Side-chain swaps in a nanobody against a Serratia DinI family protein

The target is a DinI family protein from Serratia, with the sequence: MNIQIKVDNNLFDNLSEKAREAMLDELQTRVHEVYPASHLTVIAGLNDKTEIVASDFFNDVEAKLTVQEIVDDVILHGHWRNA

The starting binder is a nanobody, numbered sequentially along its chain, with the sequence: EVQLVESGGGVVQPGGSLRLSCAASGFTFSDYPMYWYRQAAGIERELIARITSEGDTSYVDSVKGRFTISRDNSENTMYLQMNSLRAEDTGLYYCAKIARDEEEIYEFIWGQGTLVTVSS

Co-folded model of the target and the binder:
């Protein structure tokens, strides 16, 4: 079960290394509450929207939608913003 | 090559203590936050403690007050002092860090783990 989070390019490119790591830490914590066996990767996206790629789930579409909601909340309100 | 090697696991009675070590190599240890995770049988890995490059710490509620994470940057080593151990602390203990590859992909990487068994 794999989740790749392609973060809004403008946001991600302007983050410090410390902020990028804090974001992954928070995403890992939040996503693992729902999908504890998932492998999470984070990368700069190719466009101005954050996109989720989910693979090897029983229902990849459901996983993508669930994770998208989590990721949107973390990006907007997450504690990583204070790093 | 980044390596994280855990040690110090063993068998202890409830109420006992252990000190775990994580020897790190292949990166500038002092620049990175470090993490302890544990995995009980039938459960996925869970975070238990964090330490920043500056030495600031945080813990999950289930270990707060009993476990102490620390680091010695001169020895490239992180520690977990575990006191007042309980049966539910039994599991495989992993040290971890966030890594970035040459394609700028960020992910957690793990050591092999050290086994802690708390049995009455």
């Amino acid at each position: 079960m794999n989740i790749q989070i392609k973060v809004d390019n403008n946001l991600f490119d302007n983050l410090s290394e410390k902020a990028r790591e804090a974001m992954l830490d928070e995403l890992q914590t939040r996503v693992h509450e729902v999908y504890p066996a998932s492998h999470l990767t984070v990368i700069a996206g190719l466009n101005d929207k954050t996109e989720i790629v989910a693979s090897d789930f029983f229902n990849d579409v459901e996983a993508k939608l669930t994770v998208q909601e989590i990721v949107d909340d973390v990006i907007l309100h997450g504690h990583w913003r204070n790093a | 090559e980044v390596q994280l090697v855990e040690s110090g696991g063993g068998v202890v009675q409830p109420g006992g203590s252990l000190r775990l070590s994580c020897a790190a190599s292949g990166f500038t240890f002092s620049d990175y936050p470090m993490y302890w995770y544990r995995q009980a049988a039938g459960i996925e890995r869970e975070l238990i403690a964090r330490i920043t490059s500056e030495g600031d710490t945080s813990y999950v509620d289930s270990v707060k007050g009993r476990f102490t994470i620390s680091r010695d940057n001169s020895e490239n080593t992180m520690y977990l002092q575990m006191n007042s151990l309980r049966a539910e602390d039994t599991g495989l203990y992993y040290c971890a860090k966030i890594a970035r590859d040459e394609e700028e992909i960020y992910e957690f990487i793990w050591g092999q783990g050290t086994l802690v068994t708390v049995s009455s």

Binding has not been measured, and all structures and outcomes described here are computed predictions.

Step 1 swaps the binder's Tyr106 to Phe in CDR3. The tyrosine lies against the target's Phe12, Glu17, Arg20 and Glu21, hydrogen bonds to Glu17 and Arg20, and pairs its backbone with that of Val42. Predicted binding with this swap worsens sharply, and the starting design remains the running best. The variant cannot be placed reliably on the target. Since only a hydroxyl is removed, its hydrogen bonding probably matters in this arrangement of the interface.

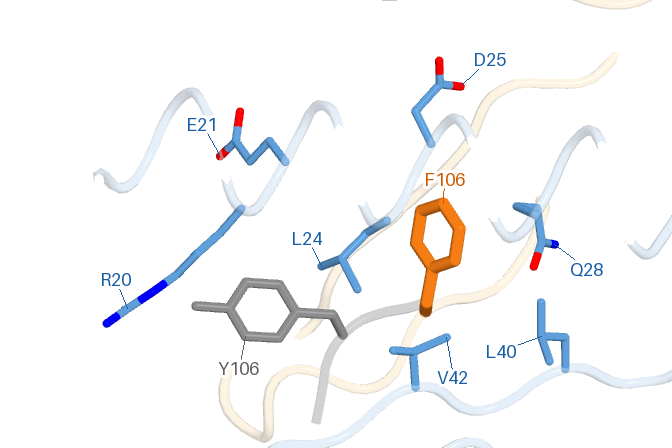
Tyr106 to Phe, with the old side chain in gray, the new one in orange and target residues, including Arg20, Glu21 and Val42, in blue. Each close-up shows one of several predicted models, with close polar atoms joined by dashes; the text goes by what most predictions agree on, which may be fewer bonds.

Step 2 swaps the binder's Asp31 to Ser in CDR1, where the aspartate has no consistent contact with the target. This variant is predicted to be a weaker binder than the running best and is set aside. Its placement is uncertain, and the contacts do not explain the loss.

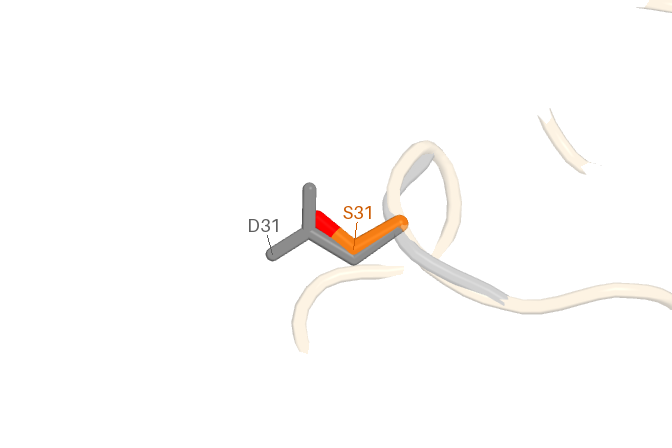
Asp31 to Ser, laid onto the earlier design's pose, with no target residue near enough to draw.

Step 3 swaps the binder's Phe108 to Leu in CDR3. The ring rests on Leu24, Asp25 and Gln28 of a target helix. In the model, the variant engages the target much less strongly than the running best does, and it is dropped. No dependable bound structure emerges. Leucine is also hydrophobic but is smaller, and may leave this patch poorly covered when nothing else fills the space.

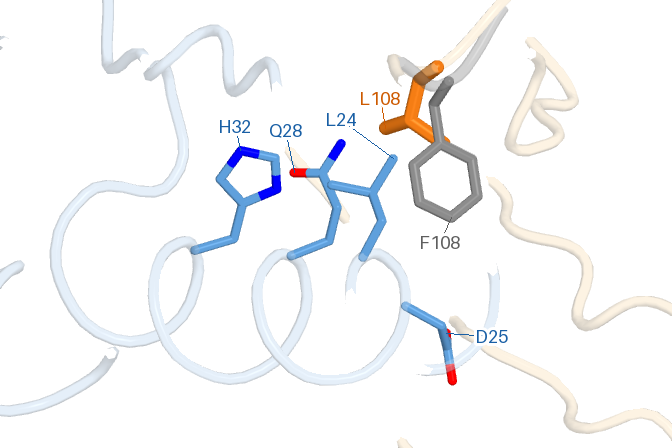
Phe108 to Leu, with the target's Leu24, Asp25, Gln28 and His32.

Step 4 swaps the binder's Ile98 to Trp in CDR3. The isoleucine touches the target's Glu21, Leu24 and Asp25. Following this swap, the target is expected to be bound less well than by the running best, which stays unchanged. The tryptophan keeps the contact with target Leu24 and extends to Gln28 and the strand residues Leu40 and Val42. Among other shifts, binder Tyr32 gains a hydrogen bond to target Glu17, while binder Arg100 loses its salt bridge to that residue and binder Tyr35 no longer rests against target Asp25. The large indole seems to reach more hydrophobic surface at some cost to the surrounding fit.

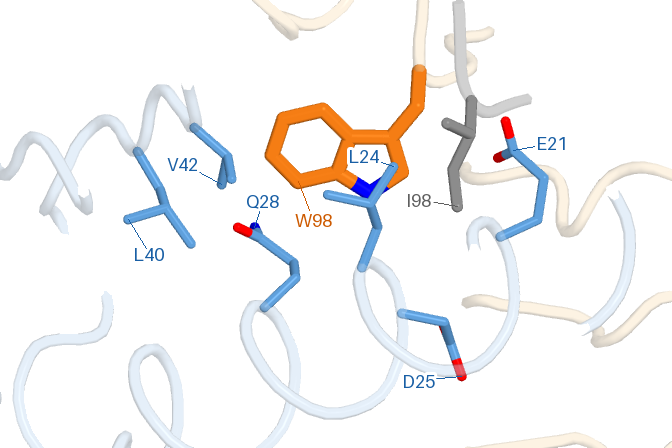
Ile98 to Trp, with target residues including Leu24, Gln28, Leu40 and Val42.

Step 5 makes three swaps in the binder: Tyr32 to Trp in CDR1, Glu54 to Asp in CDR2 and Glu104 to Tyr in CDR3. Tyr32 touches target Glu21, while Glu54 and Glu104 form salt bridges with target Lys18 and Arg20, respectively. Should these swaps be made, recognition of the target is predicted to deteriorate greatly, so none is kept. The new contacts cannot be assigned with confidence. Weakened charge pairing or added bulk could be responsible, but no single swap can be blamed.

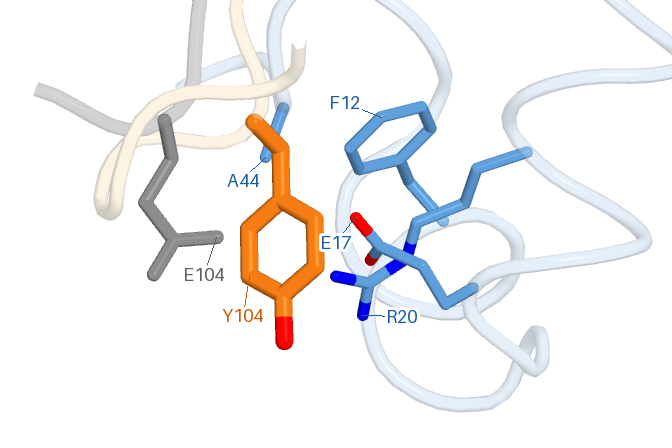
Glu104 to Tyr, laid onto the earlier design's pose, with the target's Phe12, Glu17, Arg20 and Ala44.

Step 6 makes three swaps in the binder's CDR3: Ile98 to Trp, Tyr106 to Phe and Phe108 to Leu. Between them, the old residues cover the target's helical surface from Phe12 to Gln28, with Ile98 and Phe108 both touching target Leu24 and Asp25. The computed effect is improved target engagement, and this variant becomes the running best. Binder Trp98 lies across the target's Leu24, Gln28, Leu40 and Val42 and hydrogen bonds to Gln28. Binder Phe106 meets the target's Phe12, Arg20, Leu24 and Val42 and keeps its backbone bond, while binder Leu108 only grazes target Gln28. Elsewhere, binder Tyr32 gains a hydrogen bond to target Glu17, binder Arg100 loses its salt bridge, and the binder's framework Glu44 leaves target Pro36 and Ala37.

Each of these swaps is unfavorable alone, so the gain belongs to the combination. One reading is that the smaller Leu108 makes room for the tryptophan, which joins Phe106 on the hydrophobic surface between the target's helix and strand.

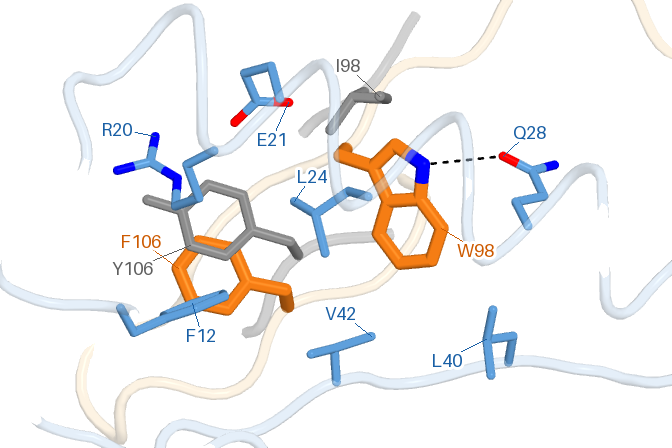
Tyr106 to Phe and Ile98 to Trp, with target residues including Phe12, Leu24, Gln28, Leu40 and Val42.

Step 7 swaps the binder's Glu104 to Gly in CDR3. In the running best, this glutamate only brushes the target's Val42, Ile43 and Ala44. Predicted binding with the swap improves, and it is carried forward. The glycine makes little contact itself, but binder Glu107 now rests on target Thr41, and binder Arg100 is no longer close to the like-charged target Arg20. Glycine's backbone freedom may let the loop settle more comfortably along the strand.

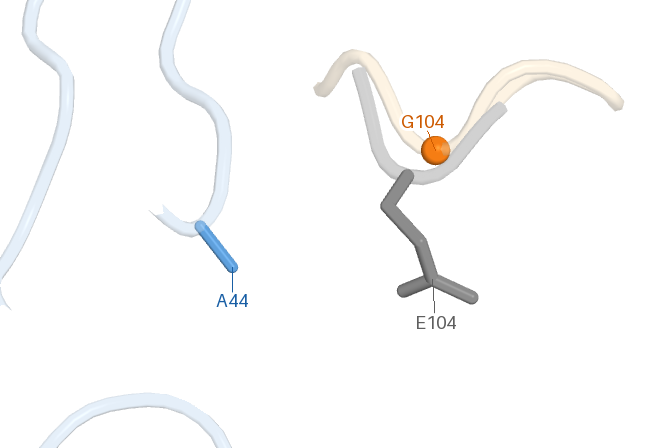
Glu104 to Gly, with the target's Ala44.

Step 8 swaps the binder's Ile105 to Arg in CDR3. The isoleucine sits against Thr41 and Ile43 of the target strand. This variant is predicted to be a much weaker binder than the running best and is discarded. Arginine touches the same residues, so the contacts alone do not account for the result. A compact hydrophobic side chain plausibly suits this surface better than a flexible, charged one that is costly to remove from water.

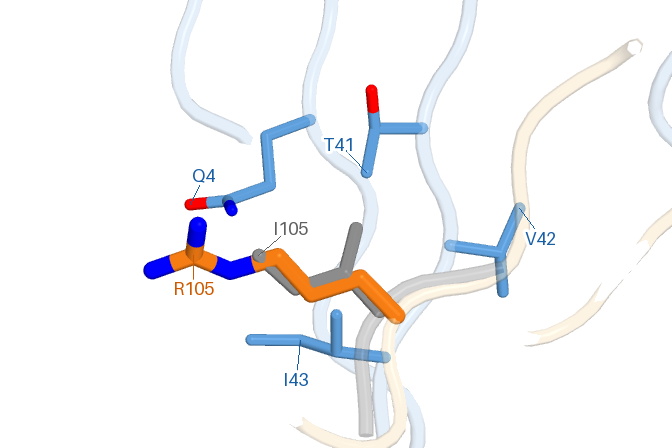
Ile105 to Arg, with the target's Gln4, Thr41, Val42 and Ile43.

Step 9 swaps the binder's Glu103 to Thr in CDR3, where the glutamate makes only glancing contact with target Ile43. The modelled variant engages the target about as strongly as the running best does, and Glu103 is retained. The threonine is just as peripheral, which suggests that neither side chain contributes much.

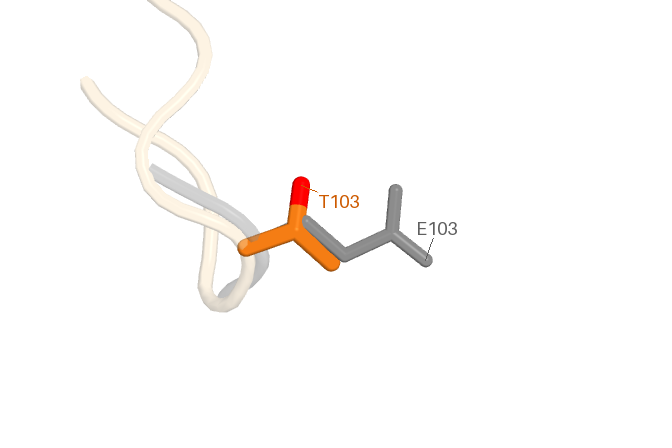
Glu103 to Thr, with no target residue near enough to draw.

Step 10 swaps the binder's Asp31 to Ser in CDR1, where the aspartate now lies near the negatively charged target Glu17. Following this swap, the target is expected to be bound better, and the variant becomes the running best. The serine nestles against the target's Glu17 and Lys18, and binder Tyr32 adds a hydrogen bond to target Arg20. Relief of charge repulsion is the likely reason. That repulsion is absent from the starting design, which may be why the same swap brings no benefit in step 2.

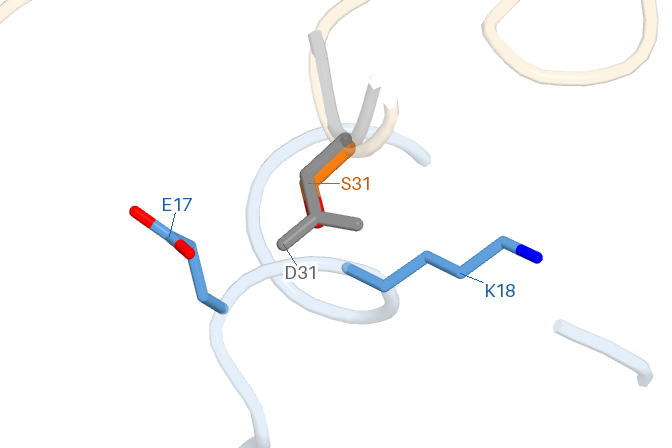
Asp31 to Ser, with the target's Glu17 and Lys18.

Step 11 makes three swaps in the binder: Thr28 to Lys in CDR1, and Ile105 to Phe and Phe106 to Gly in CDR3. Thr28 just reaches target Glu17, Ile105 touches target Thr41 and Ile43, and Phe106 sits among target Phe12, Arg20, Leu24 and Val42. Should these swaps be made, predicted recognition deteriorates severely, so the running best stands. The variant has no well-defined bound position. Loss of the ring at 106 is a plausible cause, although its effect is not separated from those of the other swaps.

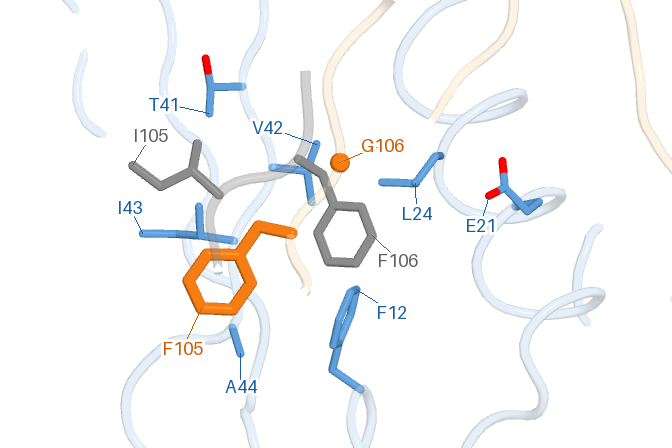
Phe106 to Gly and Ile105 to Phe, with target residues including Phe12, Leu24, Thr41, Val42 and Ile43.

Step 12 swaps the binder's Tyr35 to Val in CDR1. The tyrosine hydrogen bonds to the target's Asp25 and Gln28 and leans on the latter. The computed effect is greatly reduced engagement relative to the running best, and the swap is not kept. The new contacts are uncertain, but a short, nonpolar valine presumably can neither reach these partners nor hydrogen bond to them.

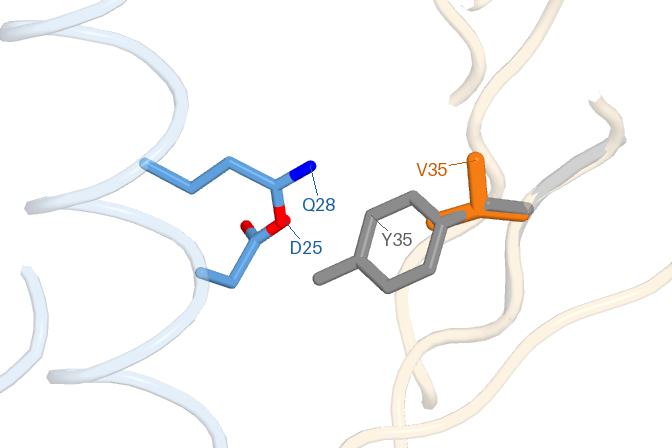
Tyr35 to Val, laid onto the earlier design's pose, with the target's Asp25 and Gln28.

Step 13 swaps the binder's Tyr32 to Phe in CDR1. The tyrosine hydrogen bonds to the target's Glu17 and Arg20 and lies against Glu17 and Glu21. Predicted binding with this swap worsens, so the tyrosine stays. Phenylalanine preserves the packing but loses the hydrogen bonds, suggesting that the hydroxyl is useful on this highly charged stretch of helix.

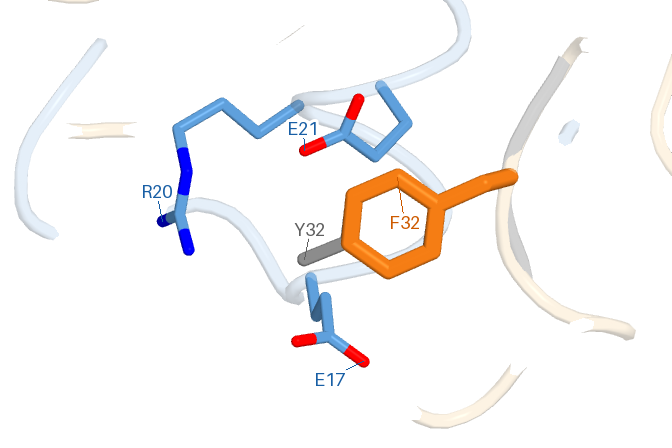
Tyr32 to Phe, with the target's Glu17, Arg20 and Glu21.

Step 14 makes three swaps in the binder: Tyr32 to Gly in CDR1, Thr52 to Lys in CDR2 and Glu107 to Gln in CDR3. Tyr32 contacts target Glu17, Arg20 and Glu21, Thr52 skims target Asp25, and Glu107 rests on target Thr41. The variant is predicted to be a far weaker binder than the running best and is set aside. All three new residues make only marginal contact, and binder Ser31 and Glu54 both lose hold of target Lys18. Binder Tyr37 and Leu108 gain contacts with target His32 and Gln28, respectively, apparently without compensating. Removing the tyrosine may loosen this end of the interface, but the other swaps could also contribute.

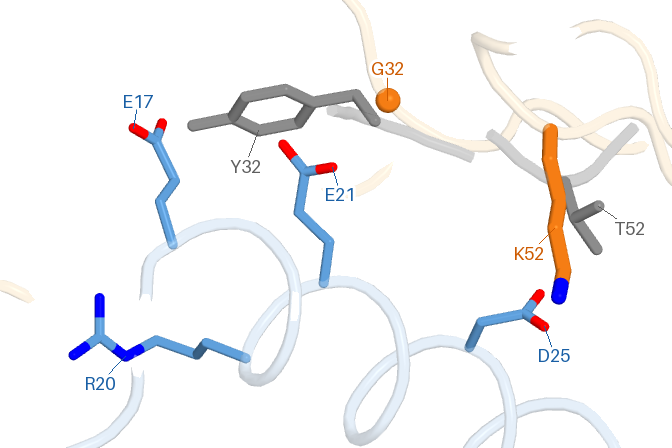
Tyr32 to Gly and Thr52 to Lys, with the target's Glu17, Arg20, Glu21 and Asp25.

Step 15 swaps the binder's Tyr35 to Phe, at the CDR1 position that hydrogen bonds to target Asp25 and Gln28. In the model, this variant engages the target far less strongly than the running best does, and it is dropped. It cannot be positioned with confidence. Together with the valine result, this suggests that the ring alone is insufficient and the hydroxyl is needed.

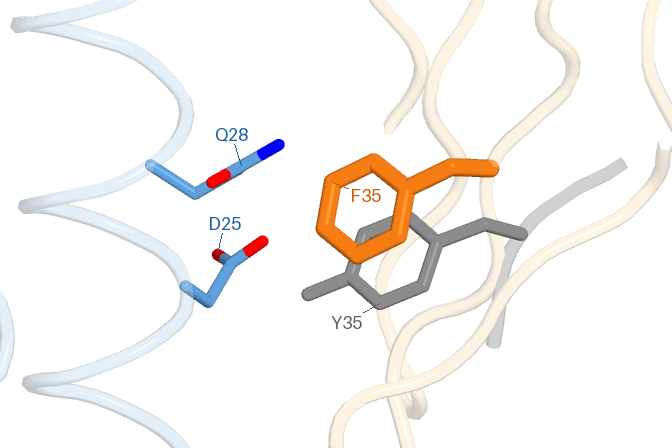
Tyr35 to Phe, with the target's Asp25 and Gln28.

Step 16 swaps the binder's Glu54 to Ile in CDR2, where the glutamate forms a salt bridge with target Lys18. Following this swap, the target is expected to be bound much worse than by the running best, so the glutamate is kept. No reliable complex is predicted. Isoleucine offers the lysine no opposite charge, and the lost salt bridge is the probable cause.

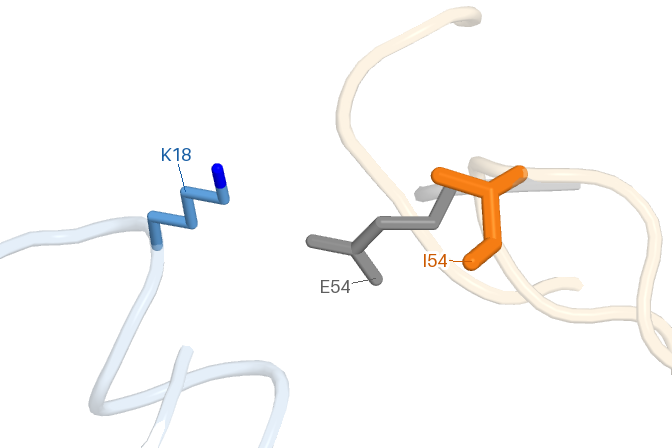
Glu54 to Ile, with the target's Lys18.

The best design overall is that of step 10, which carries Asp31 to Ser, Ile98 to Trp, Glu104 to Gly, Tyr106 to Phe and Phe108 to Leu. It is predicted to bind far better than the starting design, with moderate confidence in the modelled interface.

Its sequence is: EVQLVESGGGVVQPGGSLRLSCAASGFTFSSYPMYWYRQAAGIERELIARITSEGDTSYVDSVKGRFTISRDNSENTMYLQMNSLRAEDTGLYYCAKWARDEEGIFELIWGQGTLVTVSS

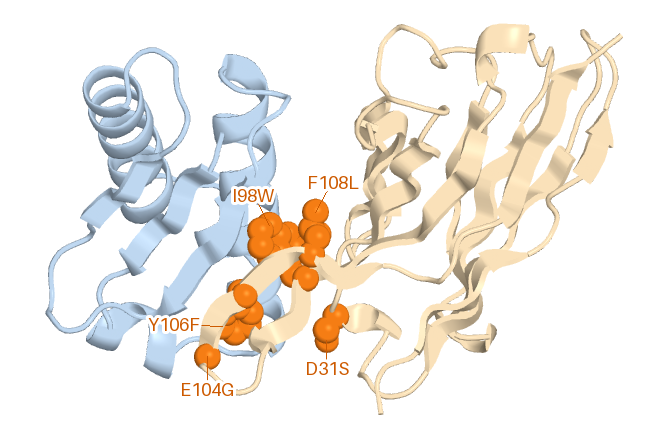
The whole final complex, with the target in pale blue, the binder in pale orange and the side chains that differ from the start as orange spheres.

Against this target, the predictions favor a hydrophobic center ringed by specific polar contacts. The center is the binder's Trp98 and Phe106, introduced together with the smaller Leu108, covering the target's Phe12, Leu24, Leu40 and Val42 and pairing with the Val42 backbone. Beside them, the binder fares better with isoleucine than arginine at 105, against target Thr41 and Ile43, and with glycine than glutamate at 104. Position 103 accepts either glutamate or threonine.

Along the target helix, the predictions favor binder tyrosines at 32, for target Glu17 and Arg20, and especially at 35, for target Asp25 and Gln28. They also favor glutamate at 54 opposite target Lys18 and, once the center is in place, a small neutral serine at 31. Binder Arg50 pairs with target Asp25 and binder Tyr37 hydrogen bonds to target Gln28, though neither is tested by a swap. The changes to avoid are stripping the hydroxyl from Tyr32 or Tyr35, making position 54 nonpolar, putting arginine at 105, leaving an acid beside target Glu17, and making the central swaps singly.